Nanobody variants against an Acetobacteraceae protein of unassigned function

The target is a protein of unassigned function from Acetobacteraceae, or possibly one domain of it: MTTFKAFVPFGPDAQVQTIDQMTVENDPKRVSVYGRLDITHDQAGLDKARALSALLDAIVARLEAATALPEHTSSSPNTHPMNNPFA

The starting nanobody, numbered sequentially along its chain, is: QVQLVESGGGLVQAGGSLRLSCAASGSISRFDVMGWYRQAPGKQRELVAAILYNVLKNYADSVKGRFTISRGNAKNTVYLQMNSLSVEDTAVYYCAAAYGHTAFFELPEEEWDYWGQGTQVTVSS

Backbone model:
């Protein structure tokens, strides 16, 4: 391992990060965020805020990348009732 | 000119502990990320541990539970507490530091801004 990765959202490895009393848990299908984070008006608060912002940015980026790669649907019965715009 | 200076290396018996320290010389802004790499003889250099924003940490699987990374609050200083050492931990340990790497929390080895000269850790059986 030669690359530092603080957190890989939805990655294959279970990761746990803790910010103060807040826990961020990761698995391939879900990121769970729970607990308490106090962001005080000082340098320590700035560090925690930067960490939280970066975690959320990483999560958003992974979700956006997933939705940008459409999958072909396996054959399945279509939904057949058409919406009728002419009520 | 900014240099990272490691200290705390040495010879230790298996099962023992060492604490490595690294500090920036000179006046420089607080680094966003600091970390430790190591290189054993004949091996590629590998990441041991790193800490981003004094909060987010990651460790190599081989050291999880045994090593702890932390930063000093007032300085560009990083520590590596190494417990339960074994002969496989014998290597030169390098401190590294960087600014600004928030995309996906990824920092490849070649993108660190500053490197120390290394400190030898030797674990005897």

All structures and affinity changes described here are computed predictions, and none has been confirmed by experiment.

Trial 1 makes L56F in CDR2, and predicted affinity decreases. The leucine lies against target Q17, I19, A51 and L55. Phenylalanine keeps the first three but trades L55 for A6, while binder Y53 picks up target A54. In this setting the ring may sit less well against the target helix. The starting design remains the baseline.

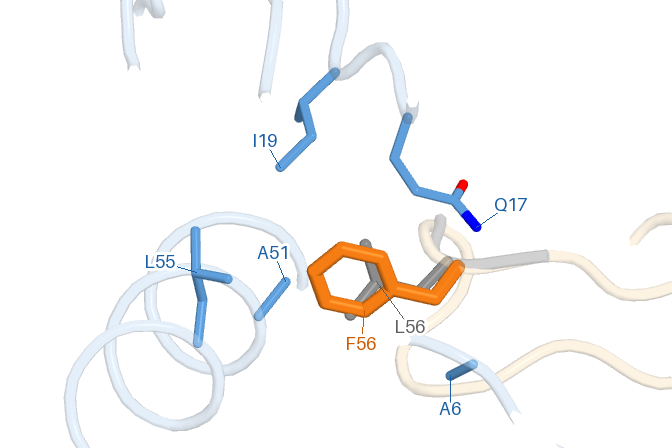
L56F is shown with the old side chain in gray, the new one in orange, and target A6, Q17, I19, A51 and L55 in blue. These views use one predicted model apiece and draw its polar contacts as dashes; the text follows the consensus of the predictions, so the two can differ.

Trial 2 combines F105Y/L107I in CDR3 and decreases predicted affinity. Binder F105 spans a hydrophobic patch of target F7, A54, L55 and A58, whereas tyrosine reaches only F7 and A58. Isoleucine gives up the leucine's contact with target F4, although binder D61 gains one with target K5. A hydroxyl may suit the nonpolar patch poorly, but either mutation could be responsible.

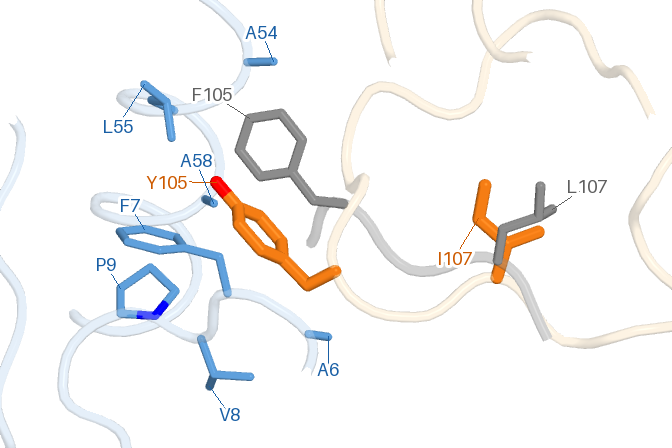
F105Y/L107I is shown with target F7, A54, L55, A58 and nearby residues.

With E109Y in trial 3, predicted affinity decreases. This CDR3 glutamate has no lasting contact with the target, while the tyrosine rests against target T2 and forms a backbone hydrogen bond with it. The added contacts do not explain the decrease.

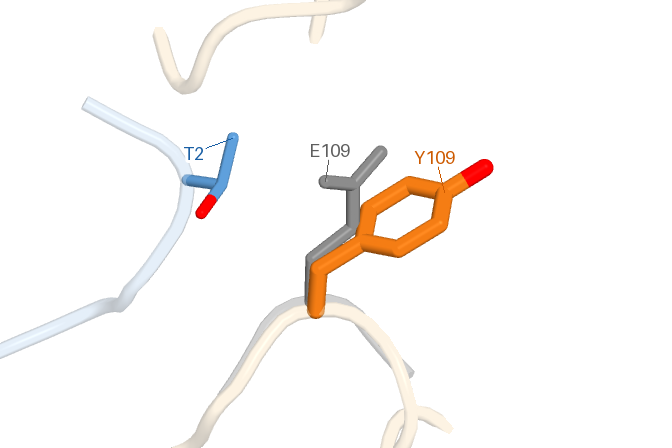
E109Y is shown beside target T2.

Trial 4 introduces Y53N/E106T, and predicted affinity decreases sharply. Binder Y53 in CDR2 covers target R50 and A51, while E106 in CDR3 has no stable partner. The variant cannot be placed reliably on the target. Losing the broad aromatic surface is a plausible cause, though the mutations are not separated.

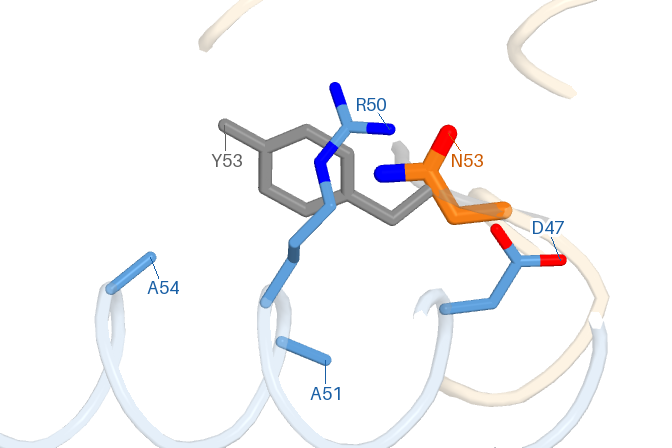
Y53N is shown with target D47, R50, A51 and A54.

In trial 5, I51W/Y53K brings a large decrease in predicted affinity. Binder I51 makes no consistent target contact, so tryptophan there might disturb CDR2 itself. Lysine replaces the Y53 ring with a positive charge near target R50. Either could hurt, and the modelled complex is too uncertain to tell.

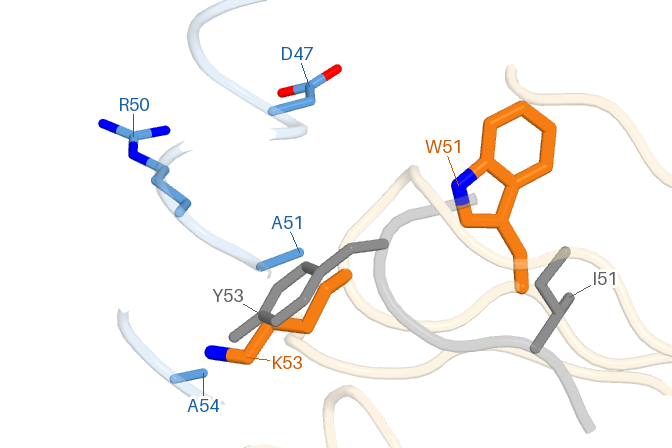
I51W/Y53K is shown with target D47, R50, A51 and A54.

Trial 6 tests F105V alone, which decreases predicted affinity. Valine leaves the patch of target F7, A54, L55 and A58 and only grazes A6. Binder F104 takes over contacts with target F7 and L55, while binder L107 loses target F4. The short side chain seems unable to fill the space, even with help from its neighbor.

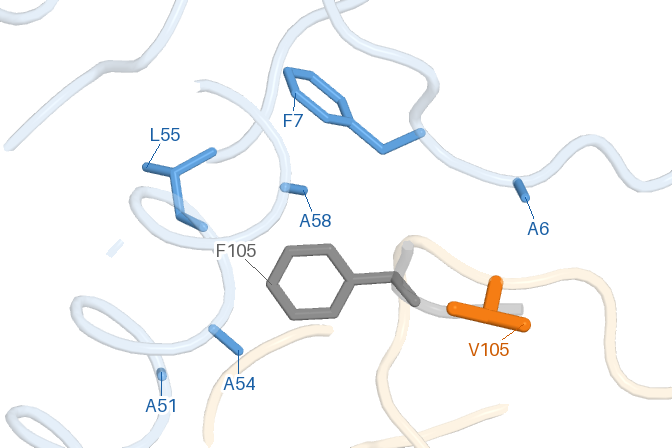
F105V is shown among target A6, F7, A51, A54, L55 and A58.

Trial 7 makes E106S, and predicted affinity increases. Neither residue holds a lasting contact with the target, so the contacts offer no explanation. A smaller, uncharged residue next to binder F105 may let CDR3 settle more favorably. E106S is carried into the baseline.

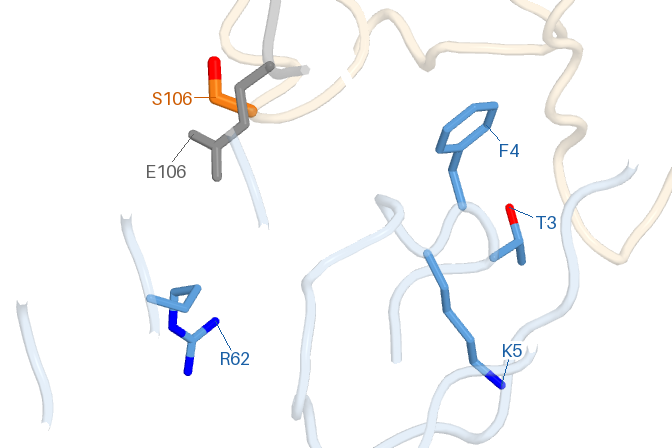
E106S is shown with target T3, F4, K5 and R62.

With A50L in trial 8, predicted affinity decreases from the new baseline. In CDR2, leucine reaches target F4, which alanine does not steadily engage. CDR3 contacts shift too: binder L107 loses target F4, H101 loses A54 and F105 loses A58. In exchange, binder S106 meets target F4 and A6, and binder F104 forms a backbone hydrogen bond with target F7. Binder L50 and L107 may be competing for the same ring.

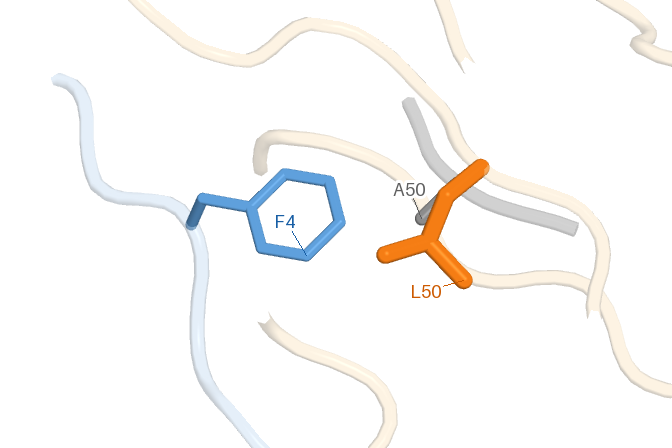
A50L is shown next to target F4.

Trial 9 introduces F105W and decreases predicted affinity. Tryptophan retains target F7 but loses helix residues A54, L55 and A58, while binder S62 gains target T2. In this model the larger ring appears less able to bridge the target's loop and helix.

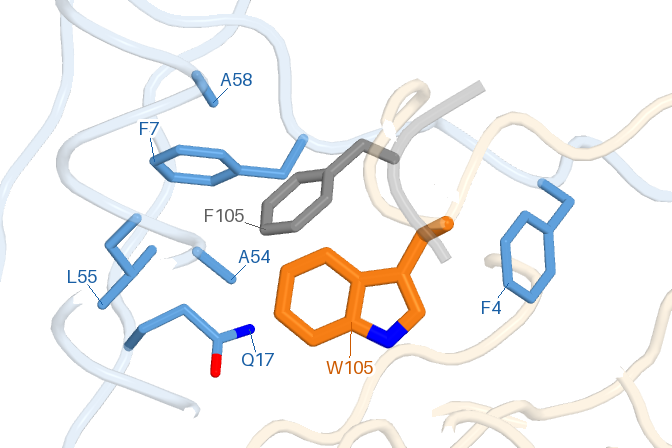
F105W is shown with target F4, F7, Q17, A54, L55 and A58.

For L56T in trial 10, the decrease in predicted affinity is large. Leucine links target strand residues Q17 and I19 to helix residues A51 and L55, and with threonine no dependable binding arrangement emerges. A short, polar side chain probably leaves this largely hydrophobic site underfilled.

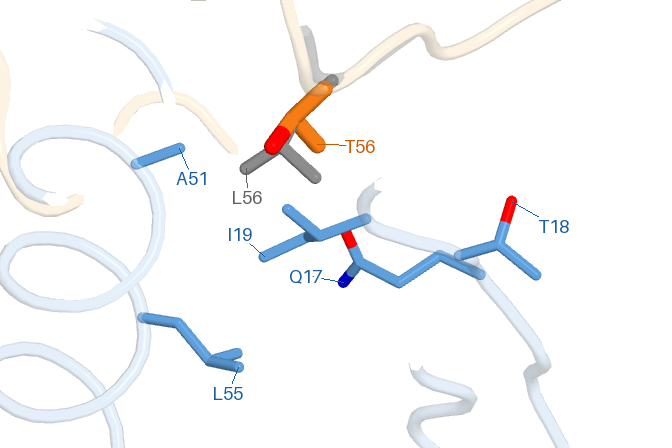
L56T is shown with target Q17, T18, I19, A51 and L55.

Trial 11 tests V55S, and predicted affinity decreases steeply. This CDR2 valine nestles among target I19, D47, K48 and A51. The serine variant's position on the target is uncertain, but the loss from a single mutation suggests that nonpolar bulk here is central to the interface.

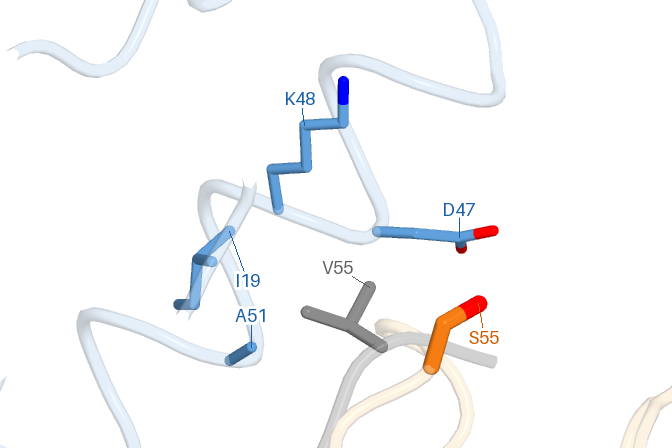
V55S is laid onto the earlier design's pose, beside target I19, D47, K48 and A51.

In trial 12, F104H decreases predicted affinity. Both CDR3 side chains are peripheral, with phenylalanine brushing target Q17 and histidine brushing target F7. However, binder H101 loses target A54 and binder L107 loses target A6, so the phenylalanine may help shape the loop.

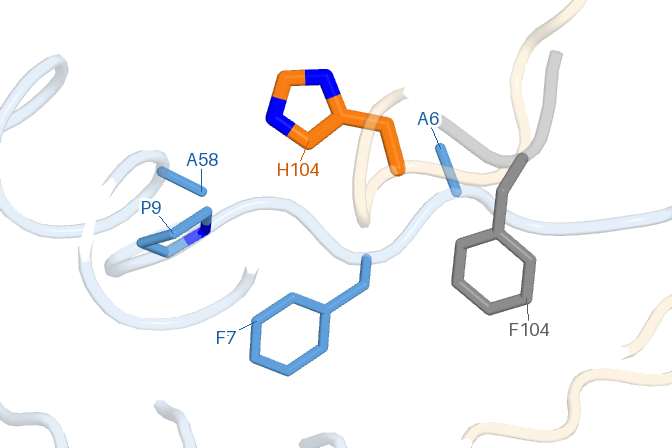
F104H is shown with target A6, F7, P9 and A58, with the old binder laid onto the new pose.

Trial 13 pairs V55Y/F105I, and predicted affinity decreases greatly. In the baseline, the valine sits by target I19 and A51, and the phenylalanine joins target F7 to the helix. The variant has no trustworthy placement. Tyrosine may crowd the first site and isoleucine underfill the second, but their shares are unknown.

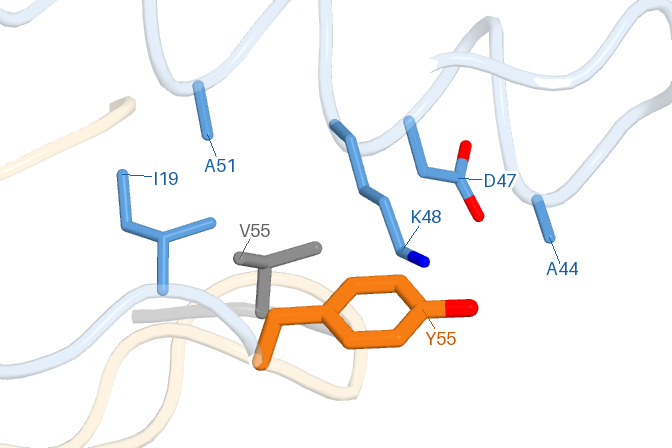
V55Y is shown with target I19, A44, D47, K48 and A51.

Y53L/K57Y, in trial 14, strongly decreases predicted affinity. Of the tyrosine's baseline partners, target D47, R50 and A51, leucine keeps only R50. Binder position 57 loses its backbone hydrogen bond to target Q17. Binder V55, L56 and H101 also lose target A51, Q17 and A54 respectively, while binder S62 gains target T2 and F104 gains F7. Together the mutations appear to loosen CDR2 as a whole.

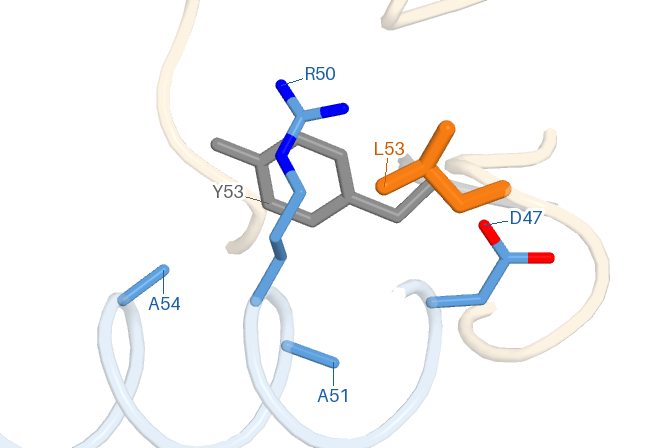
Y53L is shown with target D47, R50, A51 and A54.

Trial 15 makes N54D/F105W, with a large decrease in predicted affinity. Here tryptophan keeps target F7, A54, L55 and A58, while aspartate in CDR2 loses the asparagine's faint contact with target D47. Repulsion between the two acids is plausible, especially as F105W alone costs less, but N54D is not tested by itself.

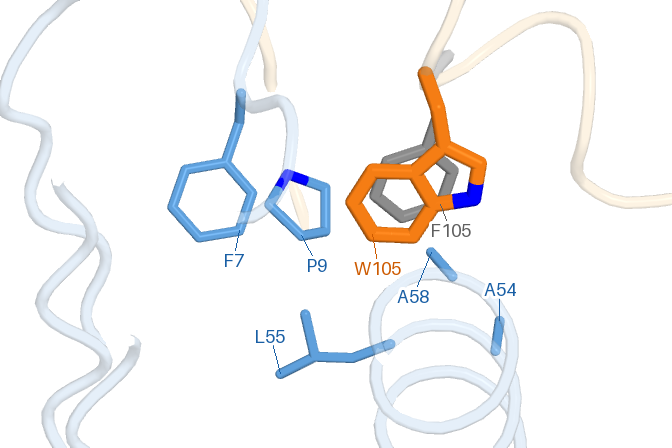
F105W is shown with target F7, P9, A54, L55 and A58.

In trial 16, L107D increases predicted affinity. Leucine leans on target F4 and A6, whereas aspartate only skims T2, F4 and A6. Elsewhere, binder L52 gains target A51. The local contacts do not explain the gain, though a polar residue may let this part of CDR3 turn toward solvent. L107D joins E106S in the baseline.

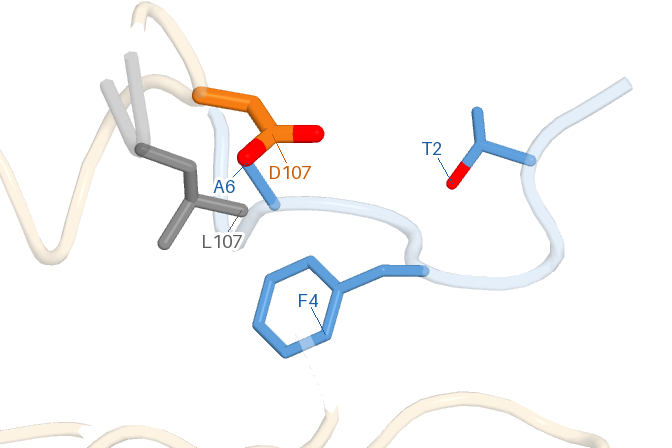
L107D is shown with target T2, F4 and A6.

Trial 17 combines A50L/L56F, and predicted affinity increases. Binder L50 presses against target F4, which alanine only grazes. Binder F56 keeps the leucine's contacts with target Q17, I19 and A51 and adds V24 and L55. Binder F104 gains target F7 and F105 gains P9, while binder A60 loses target F4. Each mutation alone decreases predicted affinity on an earlier baseline. L107D may have freed target F4 for the new leucine, or the two mutations may support each other, and the trials do not distinguish these ideas. Both are kept.

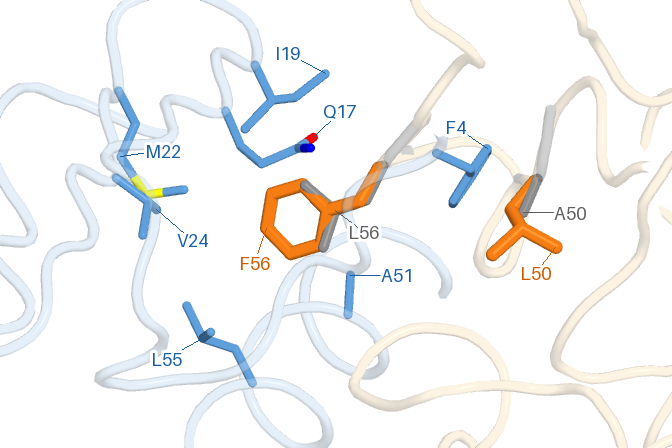
A50L/L56F is shown with target F4, Q17, I19, M22, V24, A51 and L55.

The best design overall is A50L/L56F/E106S/L107D, with a large increase in predicted affinity over the start and a confidently modelled interface: QVQLVESGGGLVQAGGSLRLSCAASGSISRFDVMGWYRQAPGKQRELVALILYNVFKNYADSVKGRFTISRGNAKNTVYLQMNSLSVEDTAVYYCAAAYGHTAFFSDPEEEWDYWGQGTQVTVSS

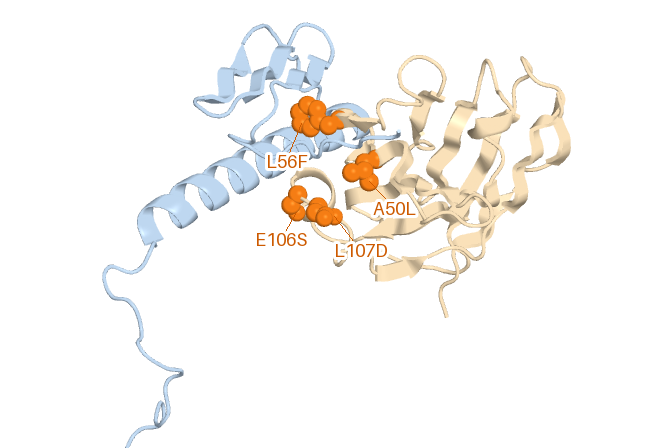
The whole final complex is shown with the target in pale blue, the binder in pale orange and the side chains that differ from the start as orange spheres.

The predictions favor a binder that covers the target's helix and neighboring strand with closely fitted hydrophobic side chains. In CDR2, that means tyrosine at 53 over target D47, R50 and A51, a compact valine at 55 beside target I19, and leucine or phenylalanine at 56. In CDR3, position 105 bridges target F7 and the helix, and phenylalanine fares better there than valine or tryptophan. Binder L47, L50 and N58 gather around target F4. Polar contacts border this core: binder R30 and D61 form salt bridges with target D47 and K5, and binder K57 and N58 hydrogen bond with target Q17 and the K5 backbone. Their individual contributions are untested.

The predictions disfavor small polar residues at binder 55 and 56, histidine at 104 and tyrosine at 109. Replacing Y53 or putting an acid at 54 also looks risky, although that evidence comes from paired mutations. Serine at 106 and aspartate at 107 are favored despite making little contact. Leucine at 50 and phenylalanine at 56 are favored only as a pair alongside S106 and D107, so they are best carried in that context.